Client: The target is a DUF3958 family protein from Vagococcus, possibly just one domain of it: MEQWDELHQKEQKLLEKEDRLNREIKQVRQIKDLYEAHFNESGDFMSELHHTFYKNDGNYIYESIRDDYLHESRKIINGLDEDEEALICAKKQVQQEITTVFEEKKKVALEEASYER

The starting design is a 69-residue minibinder: MSRLERRLEEWKRYKERAKKIAEHFLKDAPEPTEKQIEKLAKLGETPDDIEEILEELLAEEEAEEAAEQ

Backbone model:
Amino acid sequence: MEQWDELHQKEQKLLEKEDRLNREIKQVRQIKDLYEAHFNESGDFMSELHHTFYKNDGNYIYESIRDDYLHESRKIINGLDEDEEALICAKKQVQQEITTVFEEKKKVALEEASYER
Amino acid sequence: MSRLERRLEEWKRYKERAKKIAEHFLKDAPEPTEKQIEKLAKLGETPDDIEEILEELLAEEEAEEAAEQ
């Protein structure tokens, strides 16, 4: 009984951690989708502005600022991809721990039932 | 620095670059259209829901770190 109660409490904490990871993954995916939509629209607009000014400027200052803008937008998307991958990996590890604890709970319950008749 | 704080700093730099692009185009633009002016104003703005989601994620991360200490 004390072994089973400890395992049950550990299982409950792991289930809570999995729930938090699921919410974080969903939120990271939402943020990534919103940024991607914004950057696609902005990228199309940046191409439109480039065509407007290409003949006037030649290219130096506009292209430098545009490249910095595009670089920062890629850093945001790449960082969110890394965050999602890390959260998915952490979730898989928690799921494996939950399975292990569940099987240990069953083993302890079966052993205690065989003694008590 | 937490990963979410890092994302907020990257967003801040992105907004600075977008502001410089808008300033450059307005200085050299020969009569921008109303649609172009609207898009320039939105270029560096945070999409409506992102700041709220980032703040919730940051608050949840801080609470998780405090509980683990």

Where is the site?

Consultant: It lies along the target's helices between Lys17 and Leu87, with Tyr54 and Asn59 in loops. The structures and outcomes here are all computed, and none is measured. The starting design has no reliable pose, so its contacts are unknown.

Client: The first trial is R3E+E10K, reversing two charges in binder helix 1. How does it fare?

Consultant: It underperforms in silico. The pose stays uncertain, so no contact explains why.

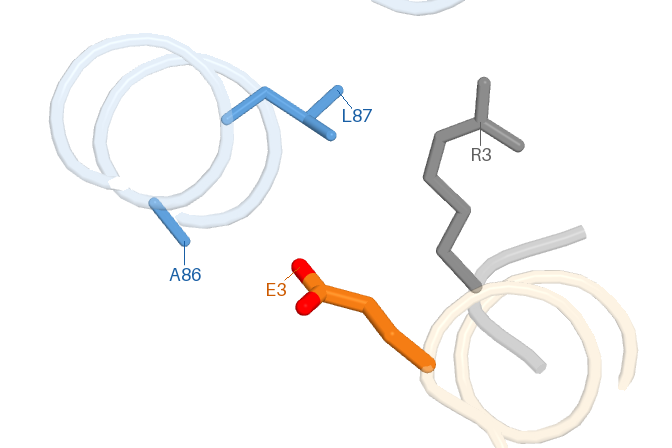
R3E near target Ala86 and Leu87 with the binders overlaid, showing the old side chain gray, the new one orange and the target's residues blue. The close-ups each come from a single predicted structure, whose polar contacts are dashed; the description keeps to bonds found in a majority of the models.

Client: What about F25E, replacing an aromatic ring in helix 1 with an acid?

Consultant: By the model, it is less likely to bind. There is still no dependable pose, though the position may prefer a hydrophobic side chain.

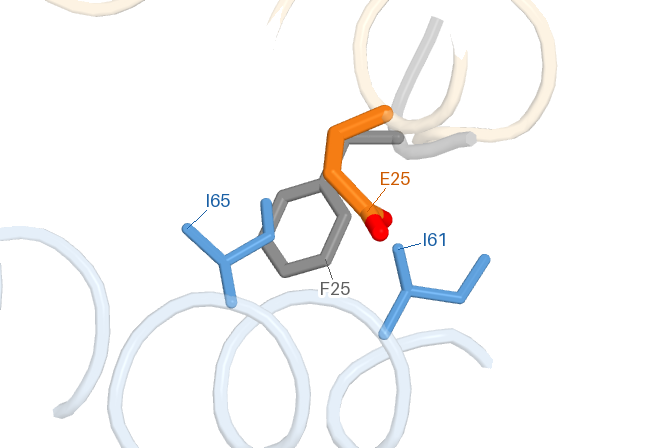
F25E near target Ile61 and Ile65, with the binders overlaid.

Client: A29P+D49E puts proline in a binder loop and lengthens an acid in helix 3.

Consultant: The pair is predicted to weaken binding. Without a settled pose, the cause is unclear.

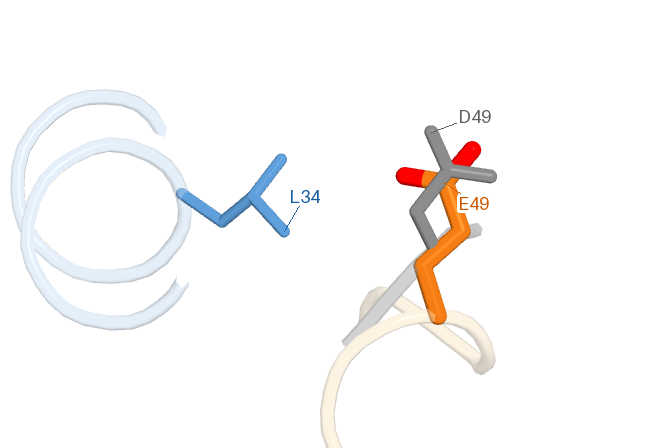
D49E beside target Leu34.

Client: Y14Q+L43G removes a ring from helix 1 and a leucine side chain from helix 2.

Consultant: It performs about the same in silico. Neither design docks convincingly, so this says little about either position.

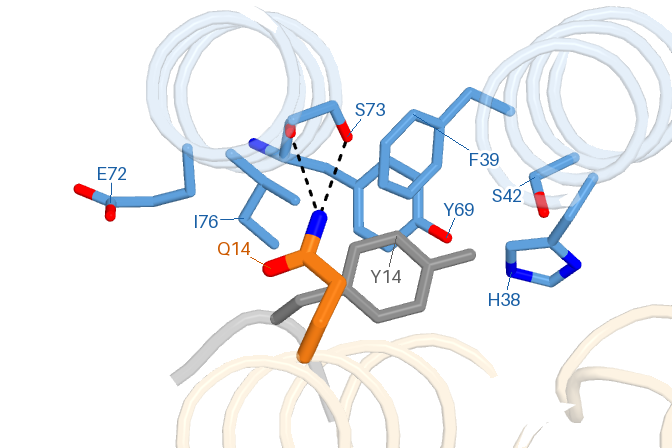
Y14Q among target His38, Phe39, Tyr69 and Ile76.

Client: And R17I+F25K, which moves a positive charge along helix 1?

Consultant: That underperforms in silico, again without a trustworthy pose. Losing binder Phe25 may contribute, as with F25E, but two edits are involved. The starting design remains the parent sequence.

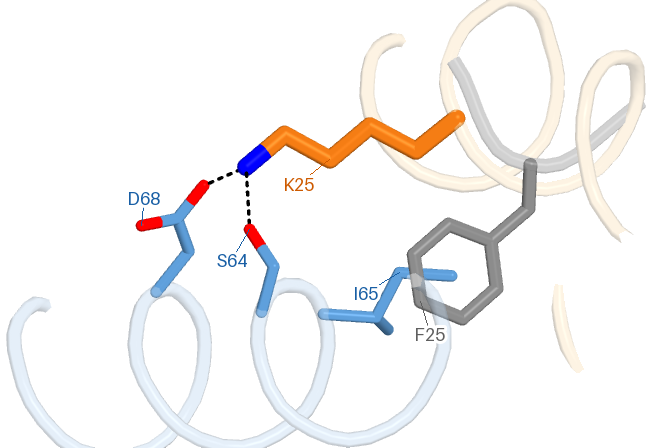
F25K near target Ser64, Ile65 and Asp68, with the binders overlaid.

Client: W11Q+I21V makes two side chains in helix 1 smaller. Neither old residue has known contacts.

Consultant: This design is far more likely to bind, by the model, and becomes the parent sequence. A clear pose emerges: binder Gln11 hydrogen-bonds to target Tyr35, and binder Val21 rests against target Met46 and Ile65. Less bulk may let the helix seat properly, although neither edit can be credited alone.

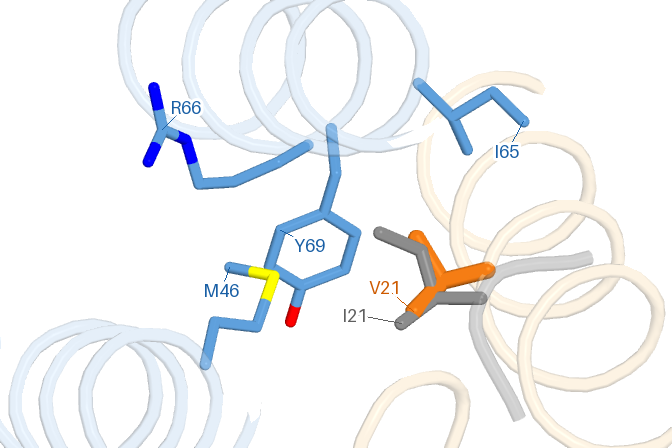
I21V among target Met46, Ile65, Arg66 and Tyr69.

Client: Next is K39W in helix 2. The lysine lies against target Phe45 and forms a salt bridge with Glu48.

Consultant: It is predicted to weaken binding sharply. The tryptophan touches target Glu41 and Phe45 but cannot make the salt bridge, and binder Leu43 loses its contacts with target Ser42 and Tyr69. The bulky ring probably disturbs how helix 2 sits.

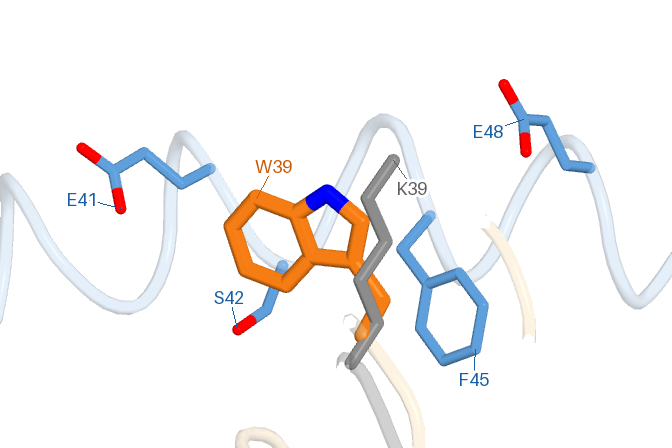
K39W with target Glu41, Ser42, Phe45 and Glu48.

Client: What of D28H+L57K? Asp28, in helix 1, grazes target Tyr54 and Asn59, while Leu57, in helix 3, packs against target Glu24 and Gln27.

Consultant: The variant underperforms in silico. The histidine only brushes target Phe53 and Asn56, the lysine hardly reaches the leucine's partners, and binder Gln11 loses its hydrogen bond. Looser packing is a plausible cause.

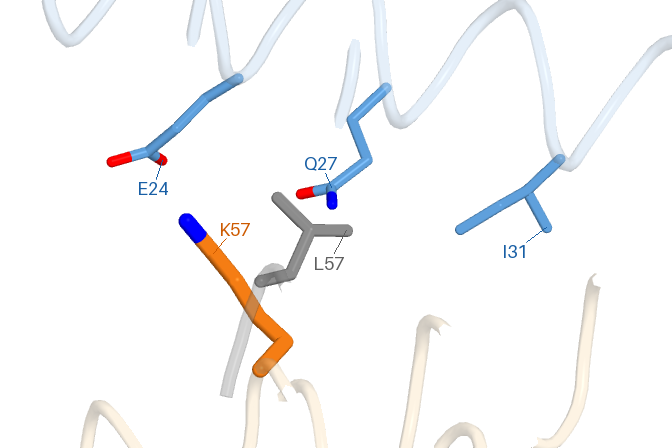
L57K near target Glu24, Gln27 and Ile31.

Client: Now Y14S+L54K. Binder Tyr14 hydrogen-bonds to target His38 and nestles among Phe39, Tyr69 and Ile76. Binder Leu54, in helix 3, contacts target Ile31.

Consultant: By the model, binding becomes far less likely, and the pose is no longer reliable. Serine presumably cannot fill the ring's space, and lysine brings charge to a hydrophobic contact. Either could be responsible.

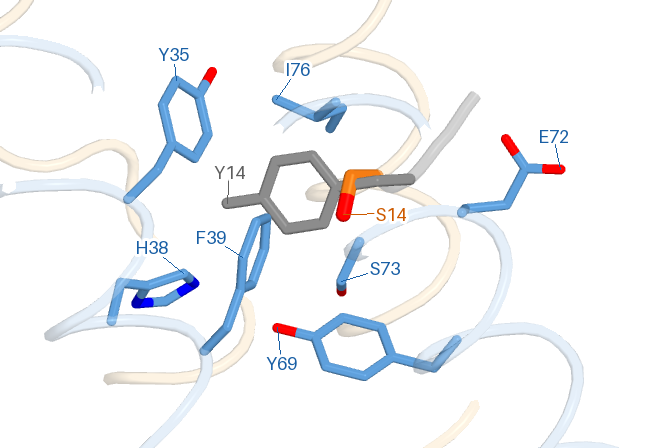
Y14S among target His38, Phe39, Tyr69 and Ile76.

Client: Q36V changes a helix 2 glutamine that leans on target Phe53.

Consultant: Predicted binding is essentially unchanged, so the parent sequence stays. The valine merely skims target Phe45, while binder Arg13 gains a salt bridge to target Glu72. The glutamine's contact seems dispensable here.

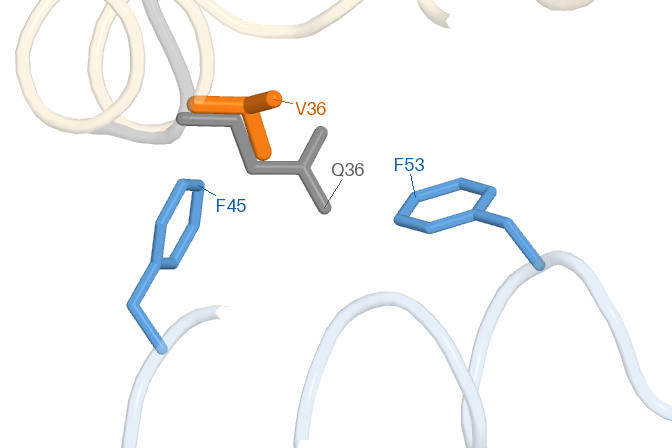
Q36V near target Phe45 and Phe53.

Client: L57K+E64N alters helix 3. Leu57 packs against target Glu24 and Gln27, and Glu64 makes a salt bridge with target Arg20.

Consultant: These edits are predicted to weaken binding. The lysine hydrogen-bonds to target Gln27, but the asparagine gives up the salt bridge, and binder Ile50 leaves target Ile31. Both trials containing L57K fall short, which suggests leucine suits that spot, though neither isolates it.

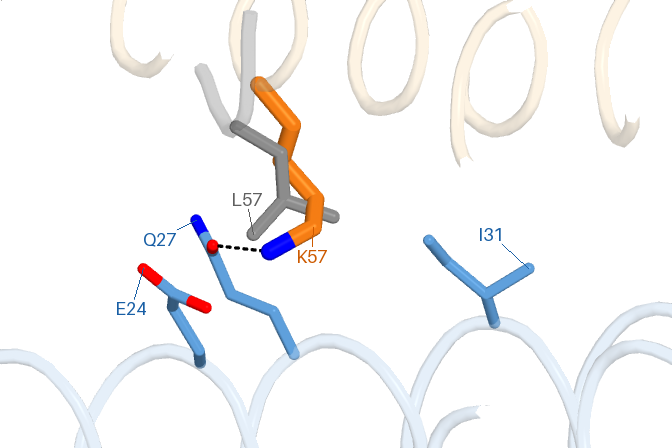
L57K beside target Glu24, Gln27 and Ile31.

Client: What does R17E do? That helix 1 arginine lies against target Asp68, Tyr69 and Glu72.

Consultant: It makes little difference in silico and is not kept. The glutamate touches the same residues, despite sitting near the like charge of target Asp68. A positive charge appears unnecessary here.

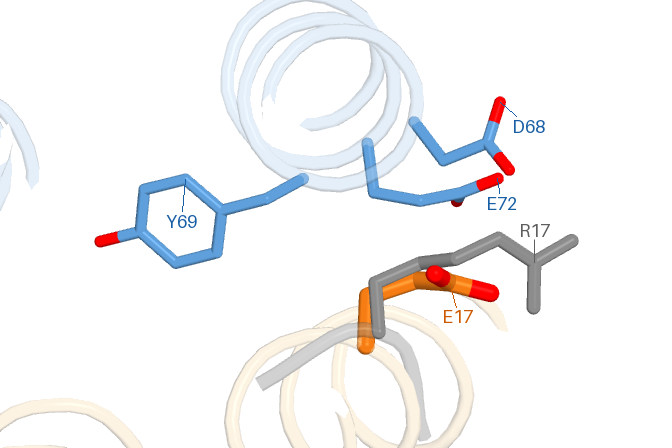
R17E with target Asp68, Tyr69 and Glu72.

Client: Consider T46V+E56H. Thr46, in a binder loop, grazes target Tyr35, and Glu56, in helix 3, hydrogen-bonds to target Gln27.

Consultant: By the model, it is about as likely to bind as the parent sequence, which stays. The valine packs against target Tyr35, while the histidine loses the hydrogen bond. Gain and loss may cancel.

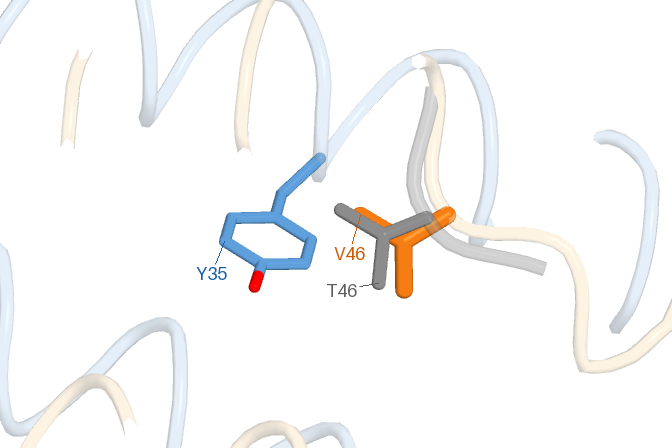
T46V beside target Tyr35.

Client: How about F25R? In this parent sequence, the phenylalanine sits against target Leu49, Phe53 and Tyr54.

Consultant: It underperforms badly in silico, with no dependable pose left. That hydrophobic, aromatic patch probably accommodates a charge poorly, consistent with the glutamate and lysine variants.

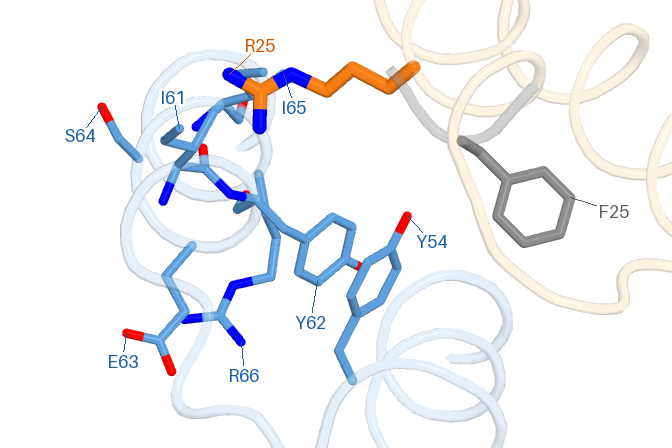
F25R overlaid on the parent sequence's pose, near target Tyr54, Ile61, Tyr62 and Ile65.

Client: Then R3G+P30I. Binder Arg3 touches target Asp83, while Pro30, in a loop, has no consistent target contact.

Consultant: Binding is predicted to weaken greatly, and the pose becomes uncertain. Glycine could loosen the start of helix 1, or losing proline could reshape the loop. The trial cannot separate the two.

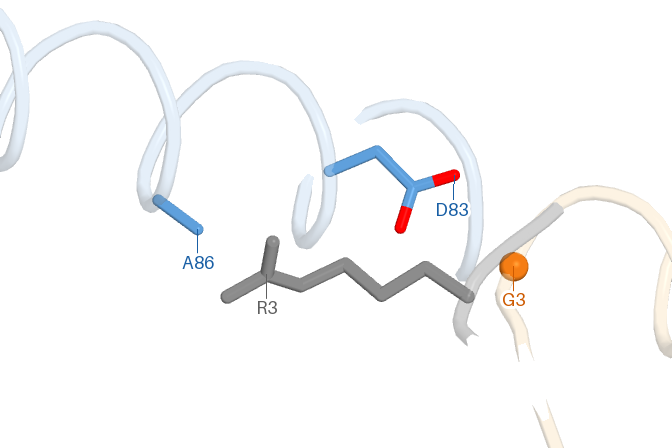
R3G near target Asp83 and Ala86.

Client: R7I+R17A removes two arginines from helix 1. Arg7 contacts target Gly79 and Leu80 and forms a salt bridge with Asp83. Arg17 lies against target Asp68, Tyr69 and Glu72.

Consultant: It outperforms in silico and is the new parent sequence. Binder Ile7 meets target Leu80, and binder Ala17 meets target Tyr69. Binder Arg6 takes over the bridge to target Asp83, and binder Arg3 reaches target Leu87, although binder Lys39 loses its salt bridge. Shorter, nonpolar side chains may suit these contacts better, but the credit belongs to the pair.

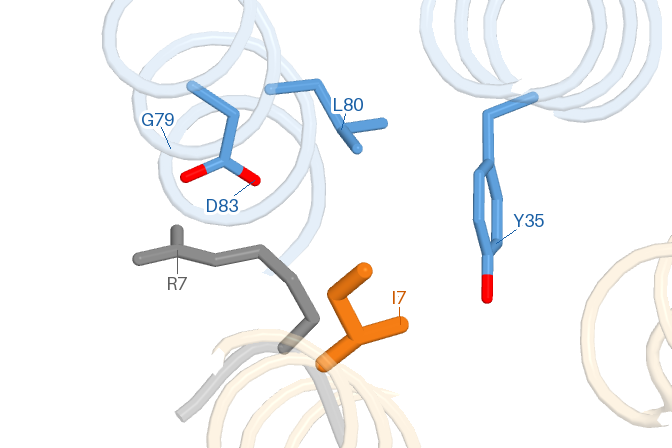
R7I with target Tyr35, Gly79, Leu80 and Asp83.

Client: L40F+L43F adds rings to helix 2. Leu40 packs against target Phe45 and Leu49, while Leu43 now only brushes target Ser42 and Phe45.

Consultant: The result is about level in silico, so neither edit is kept. Binder Phe40 retains the same partners, and binder Phe43 packs against target Ser42, Phe45, Met46 and Tyr69. The added contact brings no evident benefit, for reasons that are unclear.

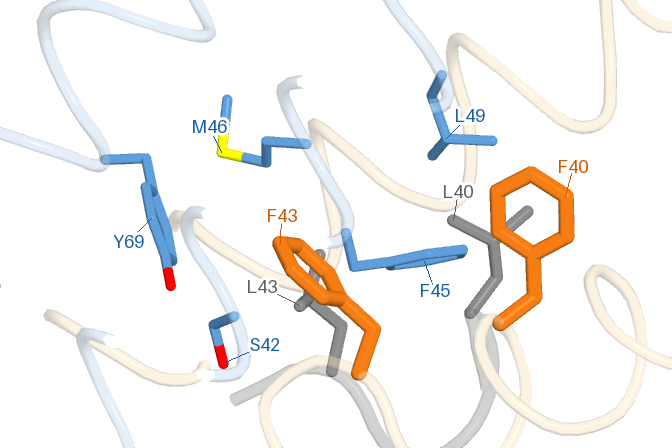
L40F+L43F with target Ser42, Phe45, Met46, Leu49 and Tyr69.

Client: What about H24Y in helix 1? The histidine hydrogen-bonds to target Tyr54 and touches Tyr62 and Ile65.

Consultant: It is predicted to strengthen binding and is carried forward. The tyrosine packs against target Tyr54, Ile61, Tyr62 and Ile65 and hydrogen-bonds to Asn59. Its larger ring probably fills this hydrophobic patch better, while the hydroxyl reaches a polar partner. Elsewhere, binder Ile7 slips off target Leu80.

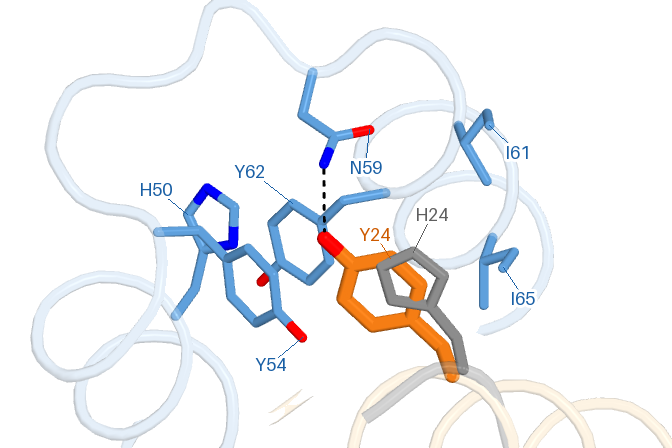
H24Y among target Tyr54, Asn59, Ile61, Tyr62 and Ile65.

Client: A22G changes a helix 1 alanine with no lasting target contact.

Consultant: By the model, this variant is less likely to bind. The glycine has no regular partner either, yet binder Leu54, Leu57 and Glu60 lose contacts in helix 3. Glycine may destabilize helix 1 and shift the bundle.

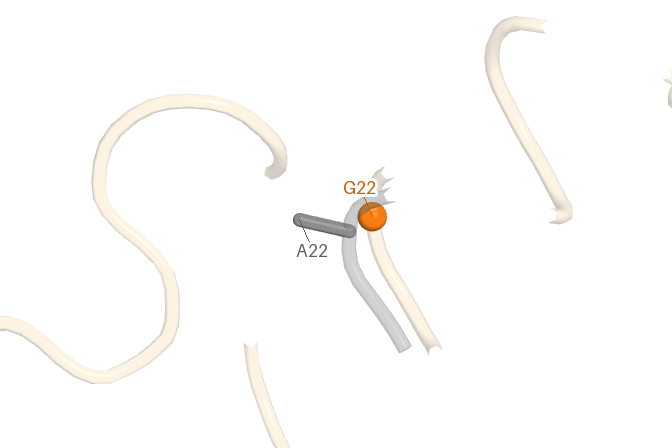
A22G, with no target residue close enough to draw.

Client: Which design is best overall?

Consultant: The one carrying W11Q+I21V, R7I+R17A and H24Y. It has a confident predicted interface and is far more likely to bind than the starting design, by the model.

Its sequence is: MSRLERILEEQKRYKEAAKKVAEYFLKDAPEPTEKQIEKLAKLGETPDDIEEILEELLAEEEAEEAAEQ

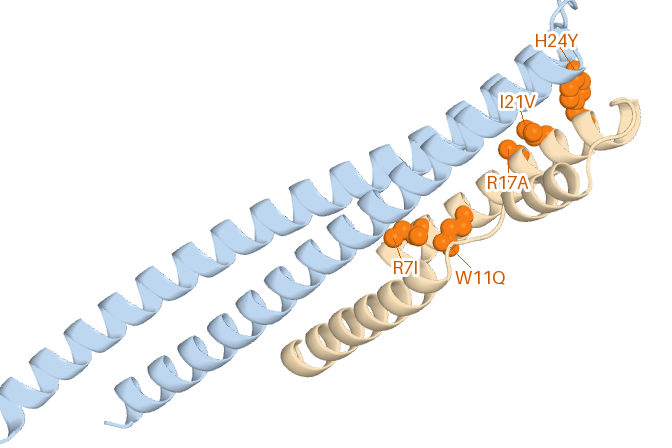
The final complex, with the target pale blue, the binder pale orange and side chains that differ from the start as orange spheres.

Client: So what does this target want from a binder?

Consultant: The predictions favor a long helix 1 with rings in the target's hydrophobic patches. Binder Tyr24 and Phe25 cover the area around target Tyr54 and Tyr62, and these have the clearest support from single edits. Binder Tyr14 packs against target Phe39 and Ile76 and hydrogen-bonds to His38 and Tyr69. Between the rings, compact binder Ala17 and Val21 fit against target Tyr69, while binder Gln11 offers a polar partner to target Tyr35. Those last three all arrive in paired edits, so their individual value is uncertain.

On the other helices, the predicted interface uses aliphatic side chains: binder Leu40 and Leu43 along target Ser42 to Leu49, and binder Ile50, Ile53, Leu54 and Leu57 along target Glu24 to Tyr35. Complementary charges sit at the ends, with binder Arg3 and Arg6 facing target Asp83, and binder Glu60 and Glu64 facing target Lys17, Arg20 and Arg23.

The predictions disfavor a charge at binder position 25, tryptophan at 39 and glycine at 22. With less certainty, they also argue against serine at 14, lysine at 54 or 57, and changing Arg3 and Pro30 together. They favor side chains that fit their patch and keep the helices intact, since extra contact alone does not always improve predicted binding.